# Side-chain chemistry at a nanobody interface with a Methylobacteriaceae protein

A surface that mixes hydrocarbon with charge poses a double problem: a binder must cover the nonpolar groups without stripping water from charged ones that it cannot pair. Such a surface occurs on the carboxypeptidase regulatory-like domain-containing protein of a Methylobacteriaceae bacterium, where strands bearing aliphatic, aromatic and acidic side chains are bordered by loops. All effects described here are computational, with structures and outcomes alike coming from prediction and none from experiment.

Target sequence, possibly one domain of the protein: MSNLNAGKIALAVAAAATMFASLNAPAKAQNLPLVGVWTESVHDAQGKPFAVIVDEFRADGMIHVRMMVTNGITDYVGRYEVASASTITVRFDDYGPKQNCVAVCLPIPPVVPMGVVQTMNVQFPNDYTMVINGEEFHRQM

Starting nanobody: EVQLVESGGGLVQAGESLRLSCAASGSISNAIALGWYRQPPGKQREGVAAISFQDIASYAESVKGRFAISKANAKNTVYLQMNSLRPEDTAVYYCKVHYIGTHYWGQGTQVTVSS

Predicted starting complex, target first:
Amino acid sequence: MSNLNAGKIALAVAAAATMFASLNAPAKAQNLPLVGVWTESVHDAQGKPFAVIVDEFRADGMIHVRMMVTNGITDYVGRYEVASASTITVRFDDYGPKQNCVAVCLPIPPVVPMGVVQTMNVQFPNDYTMVINGEEFHRQM
Amino acid sequence: EVQLVESGGGLVQAGESLRLSCAASGSISNAIALGWYRQPPGKQREGVAAISFQDIASYAESVKGRFAISKANAKNTVYLQMNSLRPEDTAVYYCKVHYIGTHYWGQGTQVTVSS
């Protein structure tokens, strides 16, 4: 496992977690229009994008977040549950890649807490917009 | 949940300086972006300065050269040094910390610049 591409490892872990997610998540996930792929562009103070965040909410309760920056892509996988009409819980369980190997291998730390349940406020102003804690995400068509 | 508390605002004369601080109740080292925003009287909230997790700073054109954003990860604090203040800089200033999948805003601190 030490030499595997962390992105491939994250995808494999997501597949295994999907089997467990099917037991608990589908009914609650269907109560909000979360399922699908959503995108946010993160901009600097001059309005220039420097990161794109893609959230995939699956019907089986899995969440996959991809962060794309100029120098790379990081994937985060975990689980979500609908907690109320306006809240969800999210826990990220794995991420990749965990290192960058050119001449030597250097660690890539996660930019989200791993294994921590976080509660998020969600709103759906229309069919193509989701707002998470005040940040707008747009549905990918 | 992360709470953000701004401080350092107040009433100053044009040409003077202020330093705003934003203390976070949690780690900022894993934030993808940290920023300062302001809401002038009767106007919409606008971006002022931002610093990415790669320590790349950016500024609105109206403050470039006068304001400087910085952070101290060990203190979970982000700063805004505001020099050569103008009456047009009068606003409530908010800090924002952006993590993947969520963000948090501070309560705001008033900055008033008199002529």

Residues are numbered sequentially along each chain, not by an antibody convention. Every edit is made in the nanobody, and each design is compared with the parent sequence, the best one found up to that point.

In the starting model, CDR1 lies against target V42, F50, M67 and V111, while CDR2 meets target D44, A45, F50 and V69. CDR3 reaches from a nonpolar patch around target V65 and Y76 to the polar N133 and E135.

## CDR2 and the flanks of CDR3

The first design, S58Y/K96L, is predicted to be harmful. In the parent sequence, CDR2 residue S58 rests against target D44 and A45 and hydrogen bonds to the A45 backbone, while K96 in CDR3 forms a salt bridge with target E135. Tyrosine is much bulkier than serine, and leucine cannot pair with a carboxylate. Either could matter, but the variant has no reliable modelled placement to inspect.

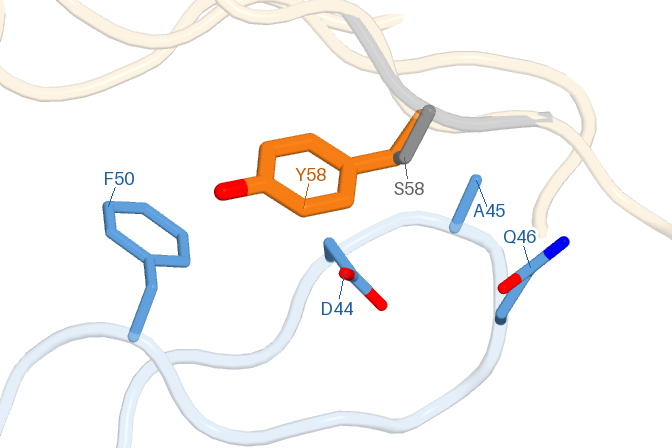
S58Y laid onto the parent pose near target D44, A45, Q46 and F50, with the old side chain gray, the new one orange and target residues blue. In every panel, a dashed line is a polar contact in that particular model; only those that persist from model to model count as bonds in the text.

H98R/H103D is also predicted to be harmful. The nanobody's H98 originally touches target V42 and E135, and H103 hydrogen bonds to target E135 and the backbone of N133. Aspartate at 103 would bring a negative charge close to E135, a plausible liability. With the binding geometry uncertain, however, its effect cannot be separated from that of the arginine.

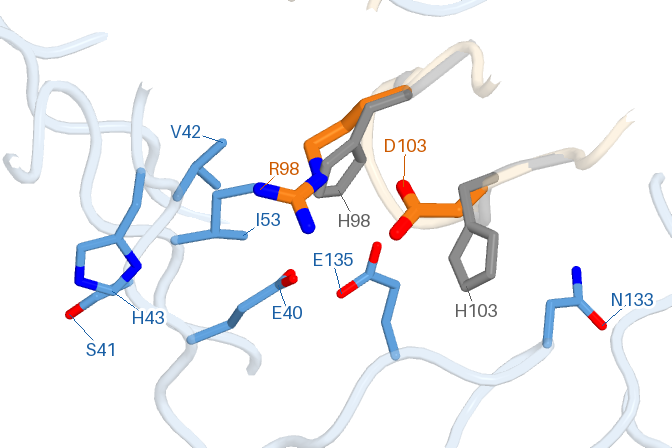
H98R/H103D laid onto the parent pose among target E40, V42, N133 and E135.

Made alone, H98K is predicted to do harm. Lysine might seem a natural replacement for a histidine lying against target V42 and E135, since it offers the glutamate a full positive charge. Yet no dependable pose emerges, so contacts cannot explain the result. The starting nanobody remains the parent sequence.

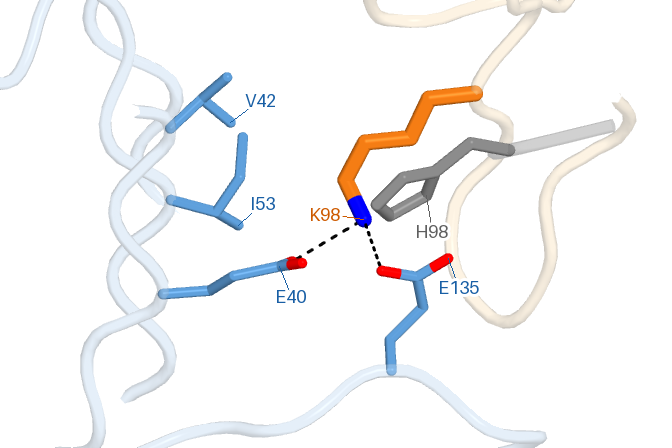
H98K beside target E40, V42, I53 and E135.

## CDR1, CDR2 and the target's loops

For N30Y, the prediction is a helpful effect. Asparagine at this CDR1 position touches only target V111, whereas tyrosine spreads across P110, V111, V112 and P113. A broad ring probably suits these prolines and valines better than a small amide does. Elsewhere, the nanobody's F53 gains target M67 and V111, and H98 gains a hydrogen bond to target E135, although I100 lets go of target V65, M67 and Y76. N30Y enters the parent sequence.

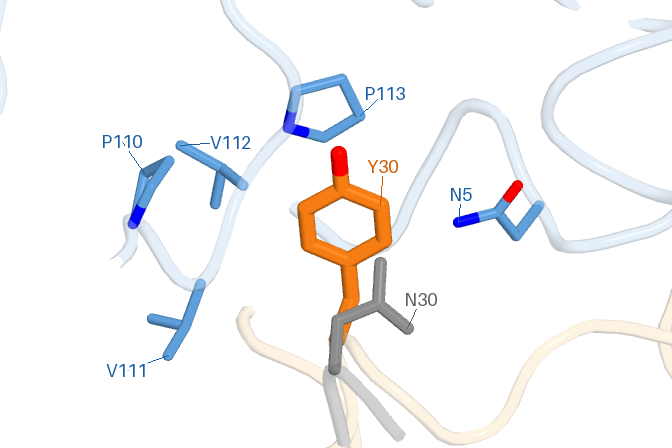
N30Y beside target P110, V111, V112 and P113.

S58D/Y99L is predicted to be very harmful. The edit at 58 exchanges the serine that hydrogen bonds to the target's A45 backbone for a carboxylate, which could repel neighbouring target D44. Y99 in CDR3 makes no consistent contact with the target, but it may support the loop's shape. The complex cannot be modelled with confidence, leaving both explanations open.

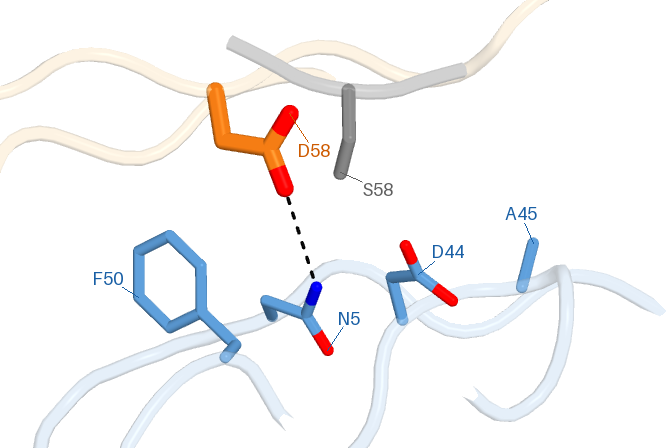
S58D near target D44, A45 and F50.

S52M is predicted to be harmless, with no appreciable change. The longer CDR2 side chain keeps serine's contact with target F50 and extends to D44. Nearby gains and losses may cancel: the nanobody's F53 picks up target F50 as A33 loses it, and I100 regains target V65 while I32 and H98 also shed contacts. The edit is not retained.

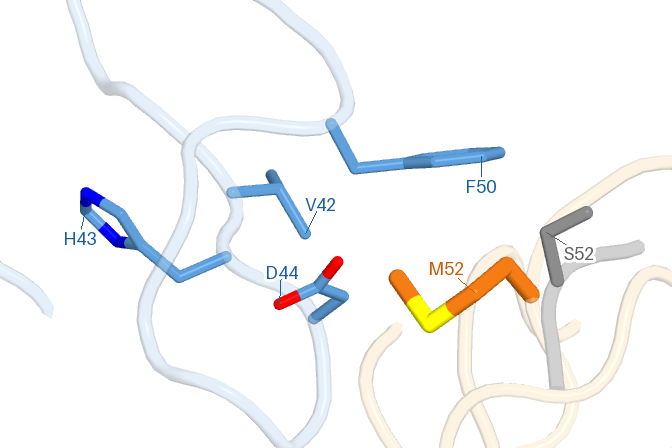
S52M near target V42, H43, D44 and F50.

## The target's strands and their margins

The pair H98K/G101L is predicted to be very helpful. Lysine replaces histidine's hydrogen bonds to target E40 and E135 with salt bridges and keeps the contact with V42. At 101 in CDR3, glycine only grazes the target, but leucine reaches target F92, M120 and F137. The neighbouring I100 also recovers target V65 and Y76.

Since H98K alone was unfavorable in the starting sequence, its value appears to depend on context. Leucine may anchor the loop so that lysine can pair its charge, but Y30 is now present too, and G101L is never tested alone. Both edits are carried forward.

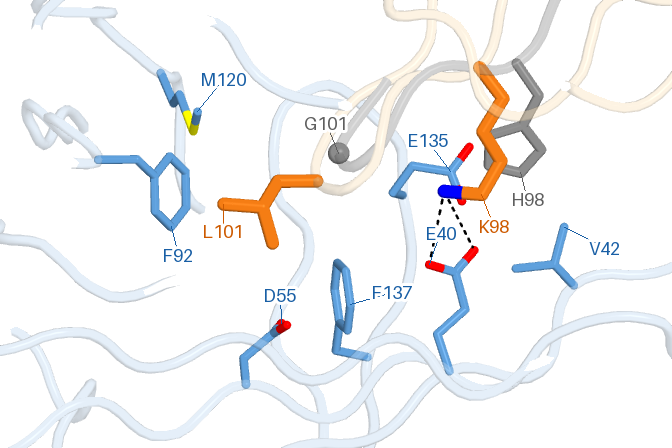
H98K/G101L among target E40, V42, F92, M120, E135 and F137.

A large harmful effect is predicted for Y30R/L101V, which is discarded. Arginine still lies along target V111, V112 and P113, though it puts a charge on a nonpolar loop. Valine at 101 touches target V65 and M120 but no longer reaches F92 or F137. Losing these aromatic partners is a plausible cause, although the edit at 30 may share responsibility.

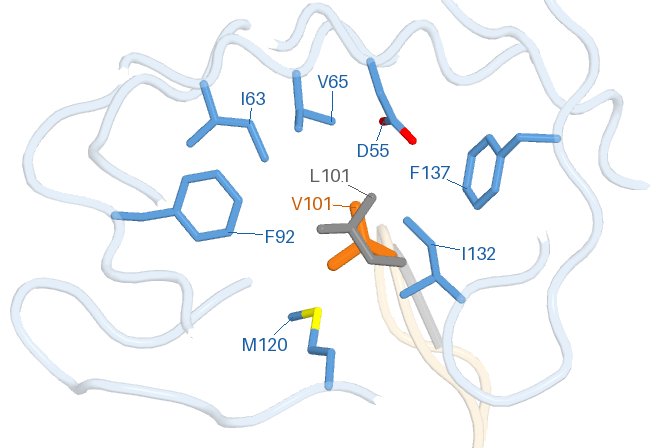
L101V near target V65, F92, M120 and F137.

S58R/Y104Q is predicted to be harmful. Arginine forms a salt bridge with target D44, but it also approaches the like charge of target K48 and lacks serine's hydrogen bond to the A45 backbone. At the end of CDR3, glutamine only brushes target N133, to which Y104 had hydrogen bonded, and the nanobody's S52 loses target F50. The new ion pair apparently cannot offset these changes, and the parent sequence stands.

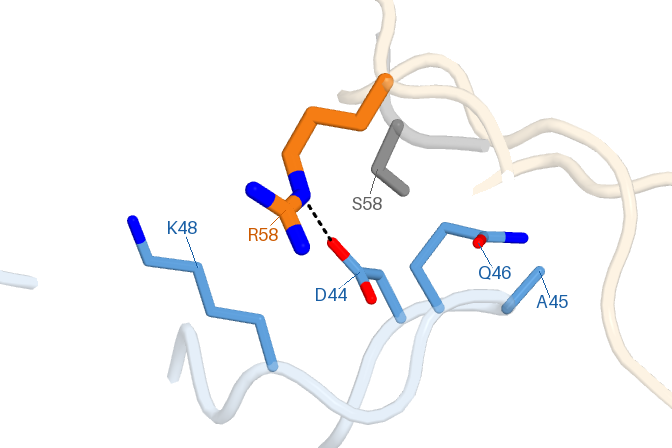
S58R beside target D44, A45, Q46 and K48.

With T102Y, the predicted effect is neutral. Tyrosine preserves this CDR3 position's contacts with target M120 and N133 and adds a hydrogen bond to Q118. Such a bond may gain little if it merely replaces bonds to water. Threonine stays in the parent sequence.

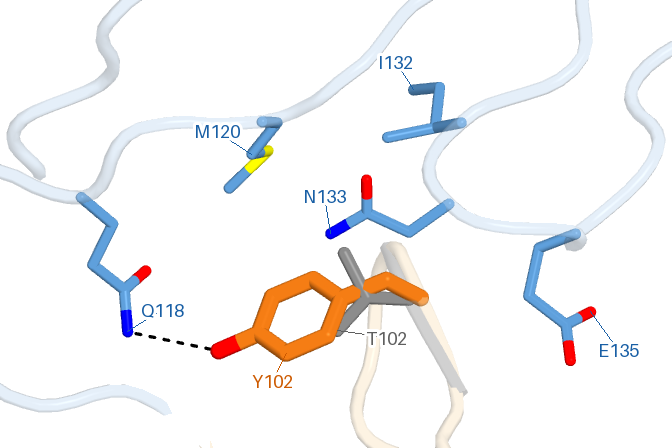
T102Y near target Q118, M120 and N133.

A33K/T102G is predicted to be helpful. Lysine in CDR1 keeps alanine's contact with target F50 and adds a hydrogen bond to the backbone of target H43. Glycine gives up threonine's packing against target M120 and N133, yet its neighbours gain: L101 reaches target I132, and H103 forms a backbone-to-backbone hydrogen bond with target N133. A more pliable CDR3 may settle more closely, or the lysine may supply the benefit. The two are untested separately and enter the parent sequence together.

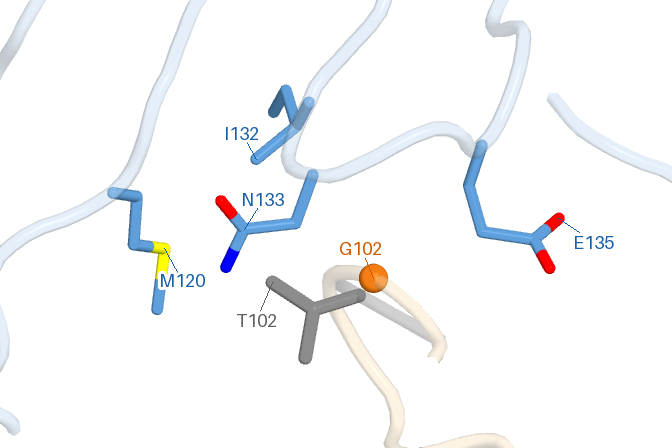
T102G near target M120, I132, N133 and E135.

S58G/L101I, in turn, is predicted to be strongly harmful. Glycine at 58 loses the contact with target D44 and the hydrogen bond to A45. Isoleucine at 101 retains target V65, M120 and I132 but misses F92 and F137, just as valine did. Both replacements for leucine branch at the β-carbon, which suggests that shape matters here as well as hydrophobicity. Neither is tested alone, so this remains an inference.

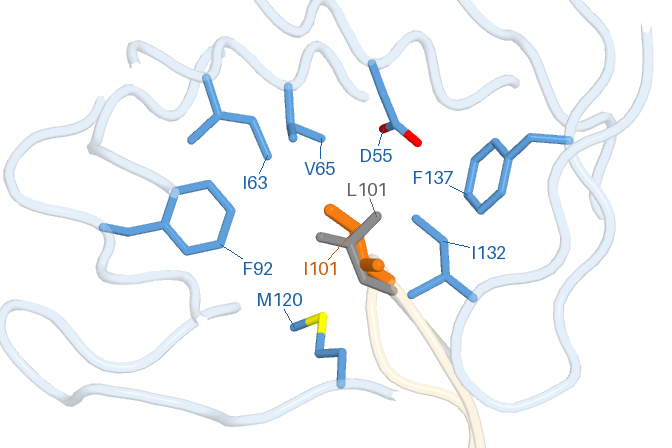
L101I among target V65, F92, M120, I132 and F137.

The single edit I100N is predicted to be harmful. In the parent sequence, this CDR3 isoleucine is surrounded by target I53, V65, M67, Y76, V111 and V112. Asparagine keeps only V112, and the adjacent L101 loses target V65 as well. An amide is costly to remove from water and probably finds little compensation among these largely nonpolar side chains. Isoleucine is kept.

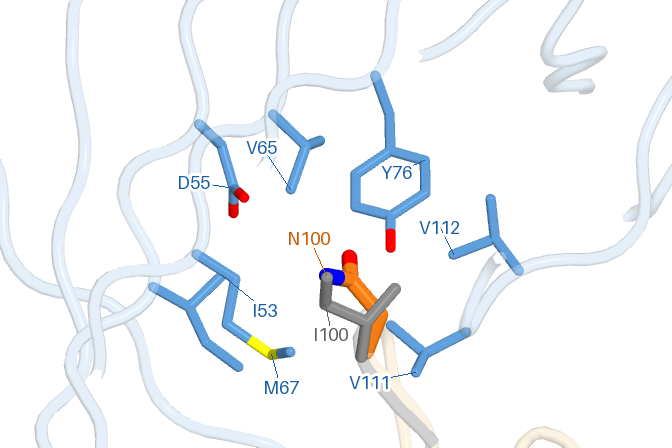
I100N among target I53, V65, M67, Y76, V111 and V112.

## The rim of the interface

Y30W is predicted to be harmless but no improvement. Tryptophan covers target V111, V112 and P113 as tyrosine does and adds P110, while elsewhere the nanobody's K96 loses its salt bridge with target E135. The loop seems to accept either aromatic ring, and the parent sequence keeps tyrosine.

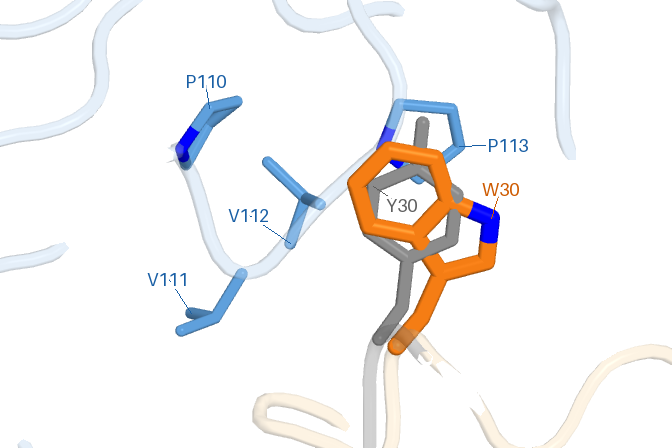
Y30W against target P110, V111, V112 and P113.

Little change is predicted from H103G. Removing the imidazole costs the contacts with target G134 and E135, including the hydrogen bond to the glutamate, but the backbone-to-backbone bond with target N133 survives. In this parent sequence, the main chain at 103 therefore seems more important than the side chain. The edit is not adopted.

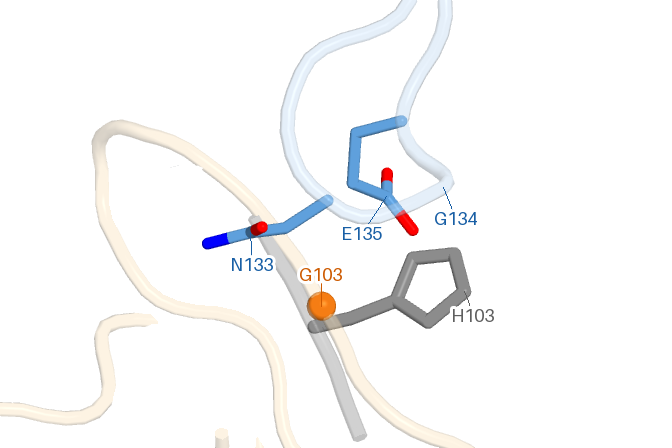
H103G beside target N133, G134 and E135.

S52N is predicted to be harmless and is likewise left out. Asparagine meets target F50 just as serine does, and no other contact changes. Together with the methionine result, this suggests a position that tolerates some variation in size and polarity.

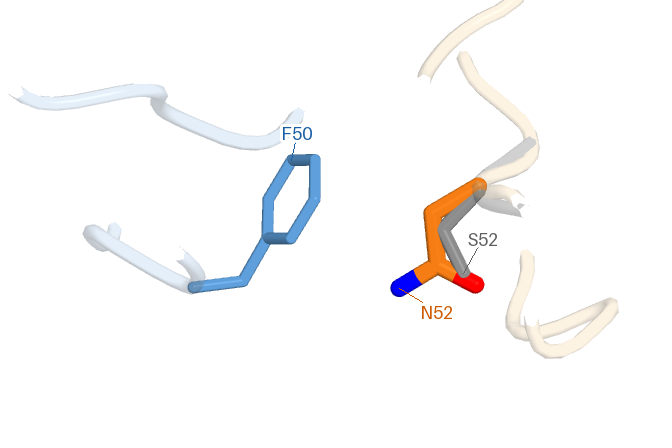
S52N beside target F50.

For S52F/S58M, the prediction is substantial harm. Phenylalanine at 52 touches target D44 and F50, while the nanobody's K33 loses its contact with F50. Methionine at 58 stays against target D44 but cannot reproduce serine's hydrogen bond to the A45 backbone. Crowding by the ring, loss of that bond, or both could account for the result.

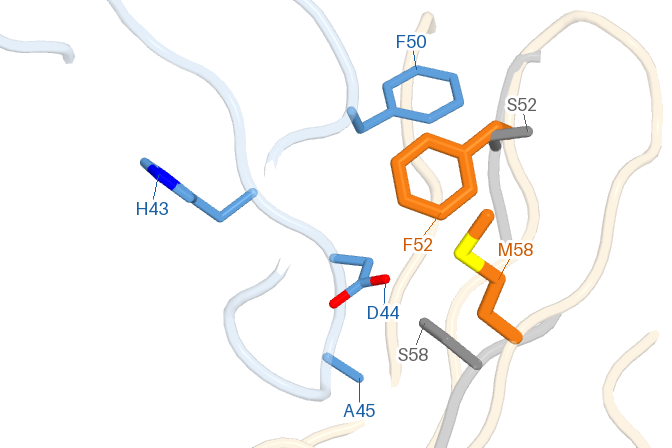
S52F/S58M near target H43, D44, A45 and F50.

## The assembled interface

The best design overall carries N30Y, A33K, H98K, G101L and T102G. It is predicted to be far better than the starting nanobody, and its interface is modelled with confidence.

Final nanobody: EVQLVESGGGLVQAGESLRLSCAASGSISYAIKLGWYRQPPGKQREGVAAISFQDIASYAESVKGRFAISKANAKNTVYLQMNSLRPEDTAVYYCKVKYILGHYWGQGTQVTVSS

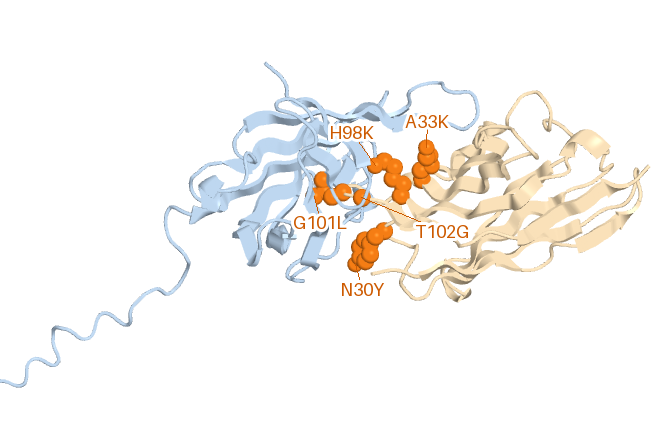
The whole final complex, with the target pale blue, the nanobody pale orange and side chains that differ from the start shown as orange spheres.

## What the target wants from a binder

The predictions favor a nonpolar CDR3 tip on the target's strands. Binder position 100 suits isoleucine, which contacts the patch around target I53, V65, M67 and Y76, and position 101 suits leucine, which reaches target F92 and F137. An aromatic residue at binder position 30, tyrosine or tryptophan, covers the target loop from V111 to P113.

Polar contacts surround this core. The favored design pairs binder K98 with target E40 and E135, although that lysine appears useful only alongside the other retained edits. Binder K96 also meets target E135, K33 bonds to the target's H43 backbone, and S58 bonds to the A45 backbone. Every design that replaces S58 fares worse, so serine is the cautious choice, even though each of those designs carries a second edit.

Binder positions 52, 102 and 103 allow more latitude, and the added contacts of methionine at 52 or tyrosine at 102 bring no predicted gain. The predictions argue against a polar amide at 100. Less firmly, because the evidence comes from paired edits, they also discourage β-branched residues at 101, arginine at 30, a bulky ring at 52, and acidic side chains next to target D44 or E135.